Side-chain changes at a minibinder interface

The target was the DNA primase/polymerase bifunctional N-terminal domain-containing protein from Actinomycetes.

Target sequence: MLSRLQPRLSGSHARRFRRRAREYAAHQWPVAALAVPRLGRCPCERGDCIEPHLLDGTTINDPEQAEETWADHGWGIALITSRFDIVDLPARYGAFLHEQLNTRCPTATVPHDRRWHFVMEPGSVDADLVAAAGGVLHSGPDDWIAASPTRIDAGFRIGWIVPPVHTQWRAYRRSDAVGALLLG

Starting binder sequence: MSEEEKKVKEIEELLEKLHKKDPNDPEVESFYRFFDFALRSGNEEKKEKVFDFLIRVLKWILR

Folding the sequences together gives this model.
């Protein structure tokens, strides 16, 4: 069985996270291990965490290091916003923007919060407009988002509507925007 | 009535329709807040862009 040929893998869950984390790092999308509290327990072992948080803040850009980090741990995956900005929008705004961007932007849904994430070229977005629309602009090396295939609650897993491969792992460029009015 | 006043009236009508359709959806409040932001904006070009965006997105939701 293929899962038993990789010494630290004990199931399909761990293999999925390893593969995705390695894939992000291989395309220079920086990742970090995400502690996701569940049922009053947190992988960080502090016992009082109620929100997802970075385990130790180590940013992983090397695919081999990513593979080791997620070898047999149940941690979530965070994408660090050091090389792109992430626009977080309420679901109705997100669905409309997705239609306007015509699949040119890597786009994820975050079902437990009814939010959509758009991966944008750094500095391409009017932060005041995003905030005014009820969104959040994640930017810089100290910010992050939970990323596919992470599941925050008992709800559905975070998933890509427009996978990064469909845009050749490129953040959305303003020059490609037609009809998108939130982009500055 | 000015072009701006026409857009404001249209947005108010669309927001009323959205509120009646989904009176308990907390996301509806985000549309009112964005509208209020635009009304208070000192940047006329940005205000106009927000008005146009709101009309388009609200019509899309209510189609």
């Amino acid at each position: 069985m293929l899962s038993r040929l990789q010494p630290r893998l004990s199931g399909s869950h761990a293999r999925r996270f390893r593969r995705r984390a390695r894939e992000y790092a291989a395309h220079q999308w920086p990742v970090a291990a995400l502690a996701v509290p569940r049922l009053g327990r947190c992988p960080c072992e502090r016992g009082d965490c109620i929100e997802p948080h970075l385990l130790d803040g180590t940013t992983i850009n090397d695919p081999e290091q990513a593979e080791e980090t997620w070898a047999d741990h149940g941690w979530g995956i965070a994408l660090i916003t050091s090389r792109f900005d992430i626009v977080d929008l309420p679901a109705r705004y997100g669905a409309f923007l997705h239609e306007q961007l015509n699949t040119r932007c890597p786009t994820a849904t975050v079902p437990h919060d009814r939010r959509w994430h758009f991966v944008m070229e750094p500095g391409s977005v009017d932060a005041d407009l995003v905030a005014a629309a009820g969104g959040v602009l994640h930017s810089g090396p100290d910010d992050w988002i939970a990323a596919s295939p992470t599941r925050i609650d008992a709800g559905f897993r975070i998933g890509w509507i427009v996978p990064p491969v469909h845009t050749q792992w490129r953040a959305y460029r303003r020059s490609d925007a037609v009809g998108a009015l939130l982009l500055g | 009535m000015s072009e701006e006043e026409k857009k404001v009236k249209e947005i108010e009508e669309l927001l009323e329709k959205l509120h009646k359709k989904d009176p308990n959806d907390p996301e509806v409040e985000s549309f009112y807040r964005f509208f209020d932001f635009a009304l208070r904006s000192g940047n006329e070009e940005k205000k106009e862009k927000v008005f146009d965006f709101l009309i388009r997105v609200l019509k899309w939701i209510l189609r």

All structures and binding outcomes here were estimated by computation, and none was measured.

The first variant, E27L/K46I/L54I, was a probable severe impairment relative to the starting binder, the first incumbent. Binder E27 had hydrogen-bonded to the backbone of target A91 and R92 and formed salt bridges with R92 and R114, while binder K46 had paired with target D126. Hydrocarbon side chains can do neither, which may explain why no reliable complex emerged. Binder L54 had only grazed the target.

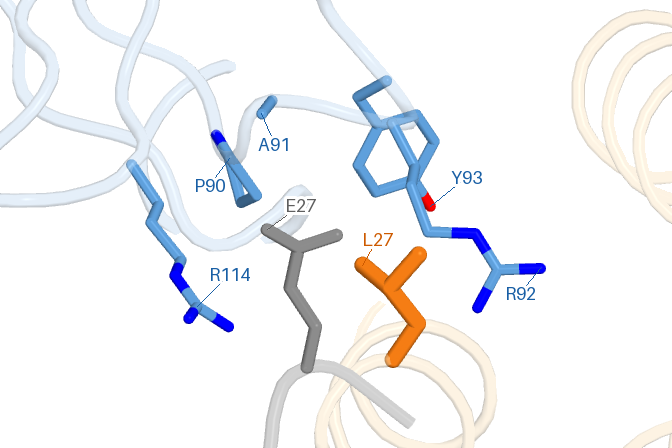
E27L beside target P90, A91, R92, Y93 and R114, with the old side chain gray, the new one orange and target residues blue. The close-ups each come from a single predicted structure, whose polar contacts are dashed; the text follows the consensus of the predictions, so the two can differ.

Our calculations indicated that D22E/R33S disfavored complex formation. The longer acid at binder loop position 22 kept its salt bridge with target R92, serine gave up a marginal contact with target A132, and binder E27 slipped off target A91. These small differences did not clearly explain the loss.

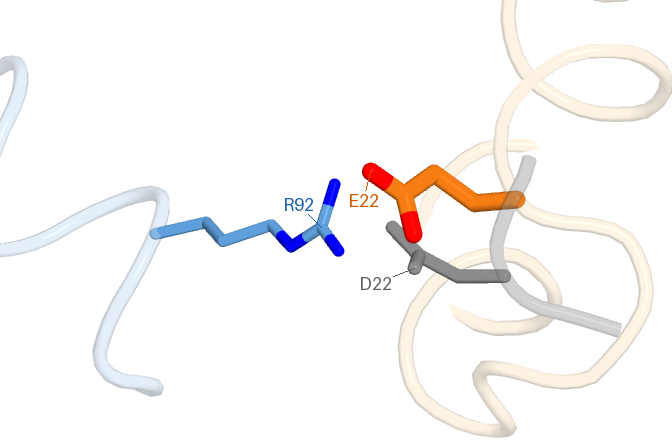
D22E beside target R92.

Carrying F34L/V57F, the binder formed a much weaker predicted interaction than the incumbent. F34, in binder helix 2, had lain against target Y93, L129, A132, A133 and L182; leucine reached only Y93. In helix 3, F57 added target R92 and Y93 to valine's contact with F96. That gain apparently could not offset the thinner packing at 34 and the salt bridges lost by binder D22 and D25.

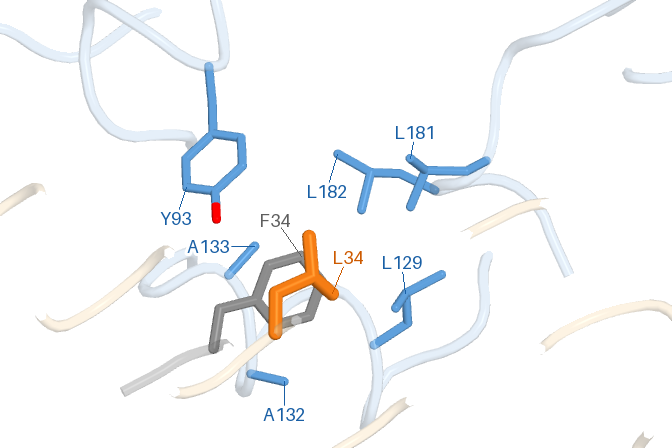
F34L among target Y93, L129, A132, A133, L181 and L182.

With F31I/F34E, predicted binding went down sharply, and no dependable pose was found. Both binder rings had rested on target Y93. Removing them together, and placing a carboxylate against the nonpolar patch around target L129 and A133, was probably costly.

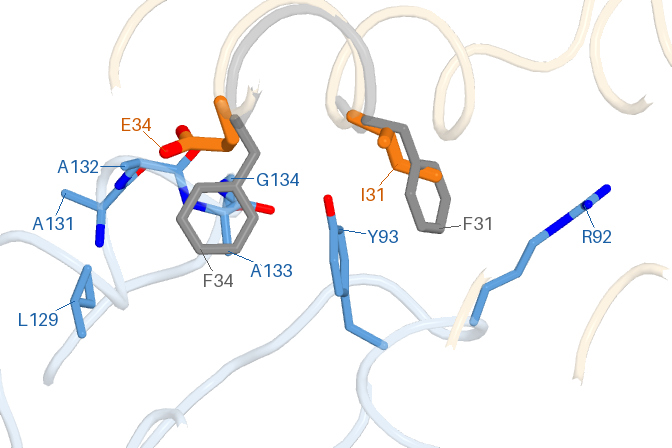
F31I/F34E, laid onto the earlier pose, near target R92, Y93, L129, A132 and A133.

The E27Y/F53D/V57Y variant was predicted to bind far less strongly and could not be placed with confidence. It removed the acid facing target R92 and enlarged the residue touching F96. It also put a charge where binder F53 had nestled among target Y93, F96, L181 and L182, a hydrophobic site unlikely to repay stripping the water from an aspartate.

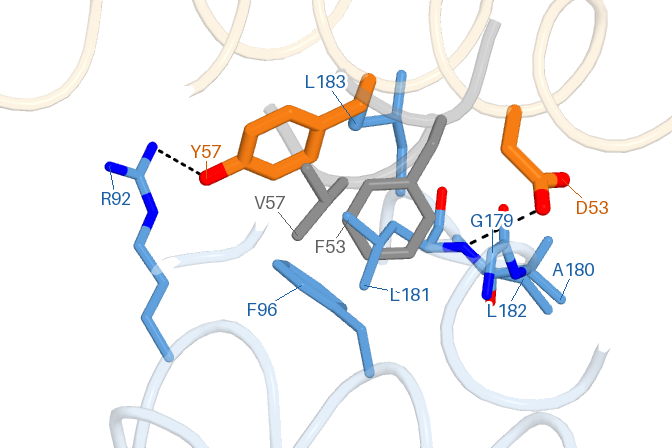
F53D/V57Y near target R92, F96, L181 and L182.

In the L18K/F37H/K49F variant, modelled recognition was far poorer than in the incumbent, again without a credible pose. Binder F37 had covered target L129 and A132, which the more polar histidine may have suited less. Binder L18 and K49 had made little or no contact, so any harm there could have been indirect.

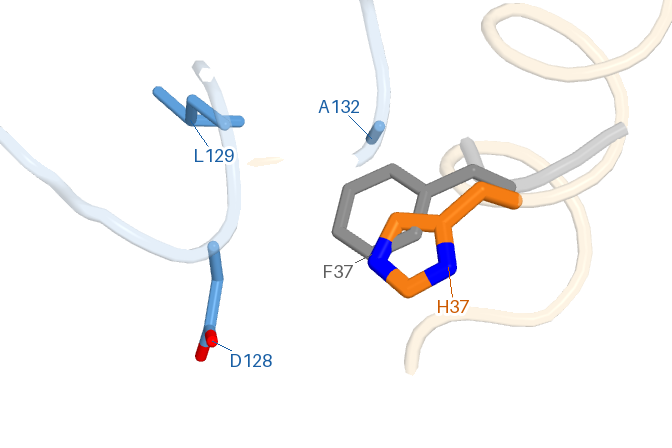
F37H, laid onto the earlier pose, beside target D128, L129 and A132.

F31Y/R33S/V57F was a probable improvement and became the incumbent. Binder F57 again spanned target R92, Y93 and F96, this time with F34 retained. Y31 kept the contact with target Y93, and S33 made no steady contact. The broader aromatic packing plausibly outweighed the salt bridges lost by binder D22 and D25, although no single change could be credited.

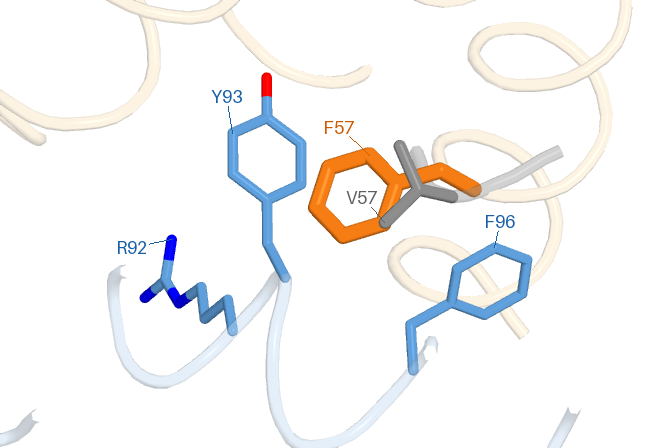
V57F against target R92, Y93 and F96.

Our calculations indicated that F34L/F37Y/R56M favored complex formation, and all three changes were carried forward. Binder L34 packed on target Y93 and A132, with a backbone-to-backbone hydrogen bond to A132. Y37 added target D128 to its contacts with L129 and A132, and nonpolar M56 settled on F96, which arginine had by then only brushed. Binder D22 also regained target R92, though E27 lost its salt bridge there. F34L had earlier belonged to a losing variant, so its value seemed to depend on its neighbors.

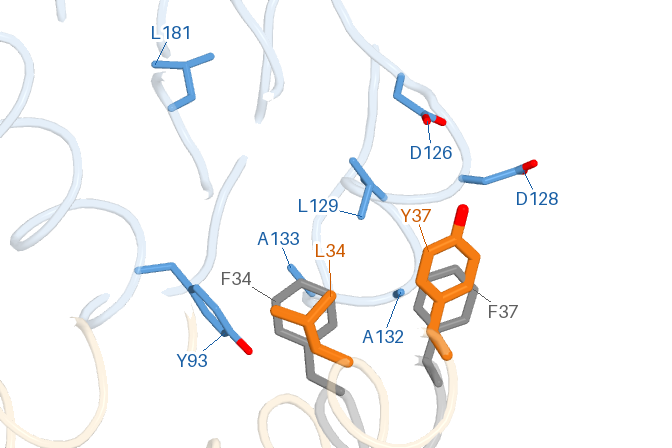
F34L/F37Y near target Y93, D128, L129, A132 and A133.

Carrying K6R/D22E/K49A, the binder made a far weaker computed interaction than the incumbent. Binder K49 had come to lie against target L183, whereas alanine only just reached L181. Position 6 stayed clear of the target, and E22 kept the salt bridge with target R92. Shortening residue 49 was thus the most visible cost, since a lysine stem can supply nonpolar packing.

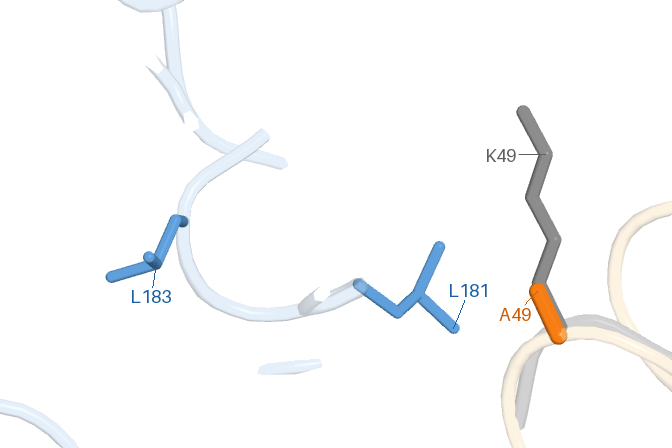
K49A near target L181 and L183.

With L18I/D22E, predicted binding went up, giving a new incumbent. Binder E22 still paired with target R92, I18 shed a faint contact with it, and binder E27 gained a hydrogen bond to the backbone of target Y93. That bond had also appeared in the preceding variant, and D22E had twice accompanied losses, so the contacts left the gain largely unexplained.

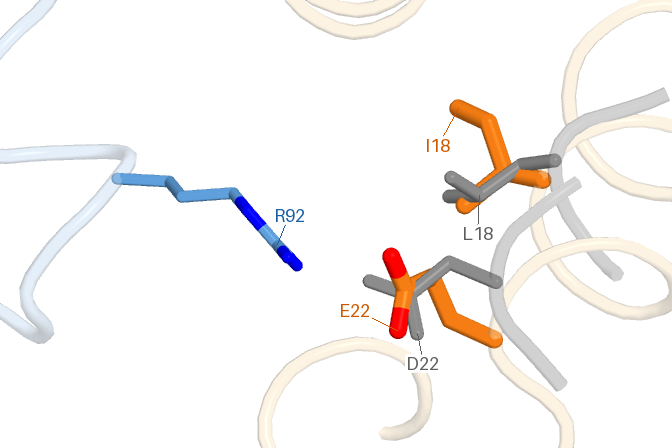
L18I/D22E near target R92.

The F57I/W60N variant probably bound much less strongly, and it yielded no trustworthy pose. Binder W60 had covered target A95, F96 and E99 and hydrogen-bonded to E99. With F57 also replaced, two rings were gone from around target F96, and the smaller side chains presumably could not cover that surface.

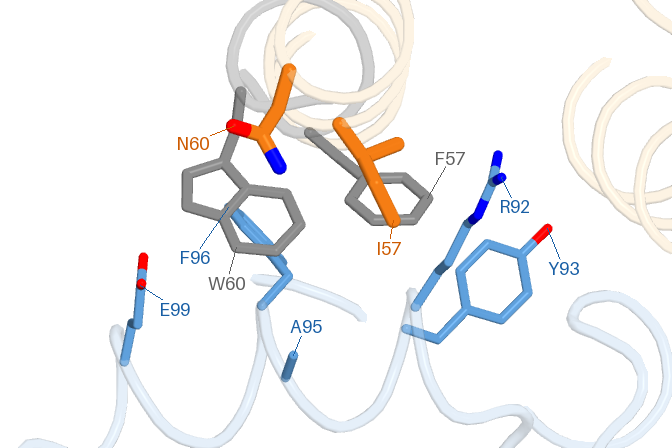
F57I/W60N near target R92, Y93, A95, F96 and E99.

In the D25S/L34F variant, predicted recognition was poorer than in the incumbent. Serine lost the salt bridge from binder position 25 to target R92. The restored F34 touched target L129, A132 and A133 but not Y93, and binder E27 lost its hydrogen bonds to the backbone of target A91 and R92. Either change might have unsettled the acidic cluster.

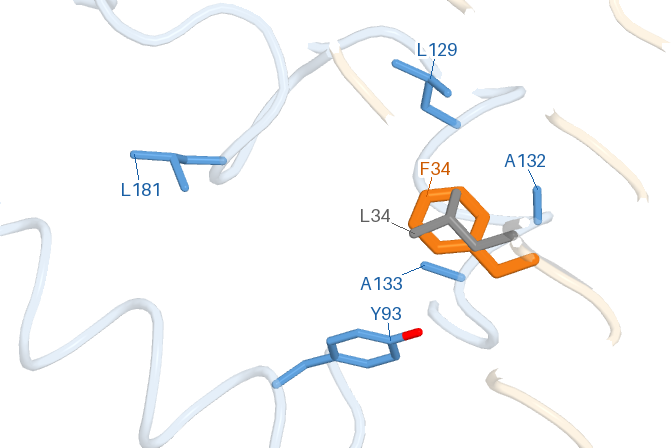
L34F among target Y93, L129, A132, A133 and L181.

W60K/I61D was a probable large impairment. Both new binder residues formed salt bridges, K60 with target E99 and D61 with target R92. However, lysine packed only on F96, the packing of I61 on R92 disappeared, and binder F53 left target L181. Ion pairs, which must compete with water, appeared to be poor substitutes for this nonpolar contact.

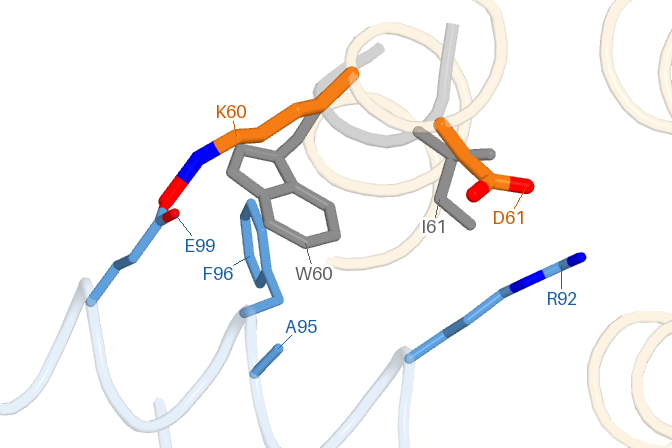
W60K/I61D near target R92, A95, F96 and E99.

Our calculations indicated that S30D/F53W/M56L strongly disfavored complex formation. Binder S30 had packed on target Y93 and reached it with a backbone hydrogen bond, whereas aspartate only skimmed the area. W53 gained a hydrogen bond to target Q100 but lost L182, and L56 scarcely met F96. One new bond evidently did not repay the looser fit.

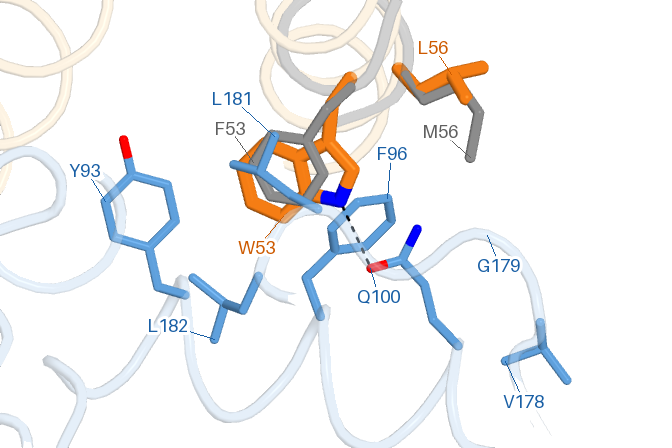
F53W/M56L near target Y93, F96, Q100, L181 and L182.

Carrying S30T/F57W, the binder had a much weaker predicted interaction than the incumbent and no well-defined pose. Both changes added bulk beside target Y93, where binder S30 and F57 already fitted closely, so crowding was a plausible cause.

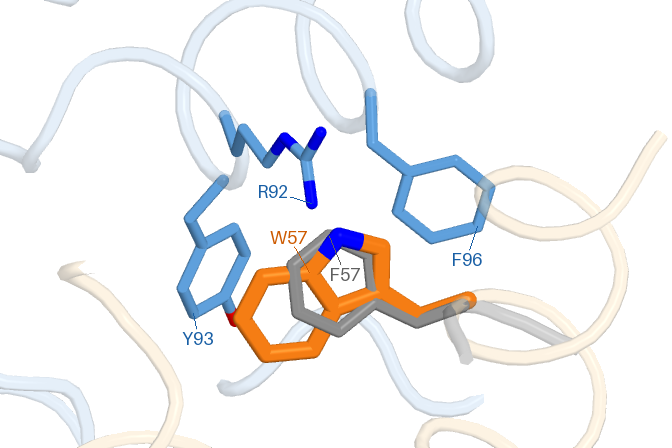
F57W near target R92, Y93 and F96.

With V50L/F57W, expected binding fell steeply, and the pose was again uncertain. Binder V50 had rested on target L181, and F57 on R92, Y93 and F96. Two failures sharing F57W suggested that the indole was too large for this site, although it was never tried alone.

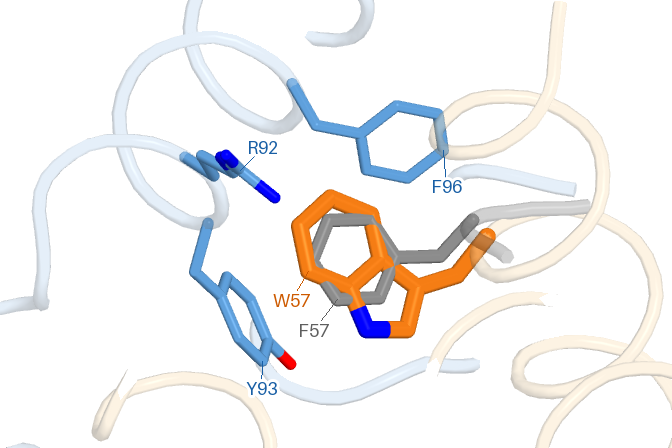
F57W, from the V50L/F57W variant, near target R92, Y93 and F96.

The E27D/V50I variant probably bound about as strongly as the incumbent, which was retained. Binder D27 kept the hydrogen bonds to the backbone of target A91 and R92, lost the one to Y93 and gained a salt bridge with R114. I50 touched target L129 instead of L181. Elsewhere, binder Y31 gained packing on target R92 while D25 and I61 lost their contacts with it, and these exchanges seemed to cancel.

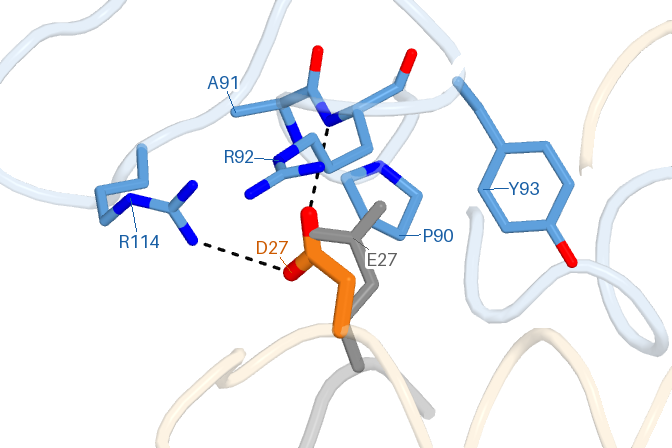
E27D beside target P90, A91, R92, Y93 and R114.

The best design was therefore the one reached with L18I/D22E. It carried L18I/D22E/F31Y/R33S/F34L/F37Y/R56M/V57F relative to the start and was predicted to bind far better, through a confidently modelled interface.

Final binder sequence: MSEEEKKVKEIEELLEKIHKKEPNDPEVESYYSLFDYALRSGNEEKKEKVFDFLIMFLKWILR

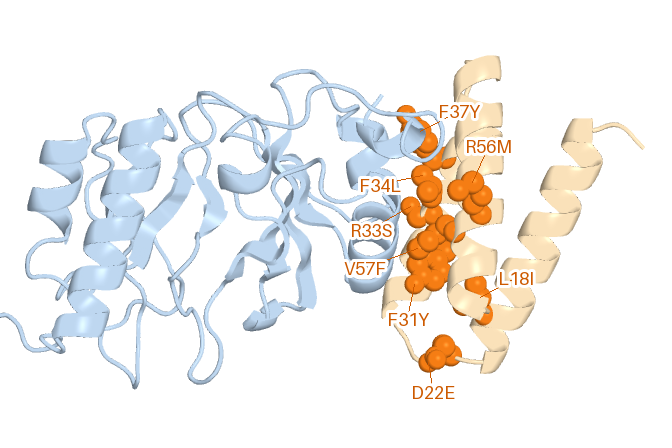
The final complex, with the target pale blue, the binder pale orange and side chains that differ from the start as orange spheres.

Taken together, the predictions favored a hydrophobic center bordered by acids. On binder helix 3, they favored phenylalanines at 53 and 57, methionine at 56 and tryptophan at 60 around target F96, with F53 also reaching Y93, L181 and L182, and I61 resting on R92. On helix 2, they favored a small serine at 30 and an aromatic ring at 31 against target Y93, and leucine at 34 with tyrosine at 37 over A132. Target R92 was best met by binder acids at 22, 25 and 27, the last also hydrogen-bonding to the neighboring backbone. The best design kept the stem of binder K49 and the salt bridge from K46 to target D126.

The predictions disfavored variants that removed the acid at binder position 25 or 27, put charges at 30, 34, 53, 60 or 61, or introduced tryptophan at 53 or 57. Because every variant combined changes, these preferences were inferred from combinations and could shift in a different background.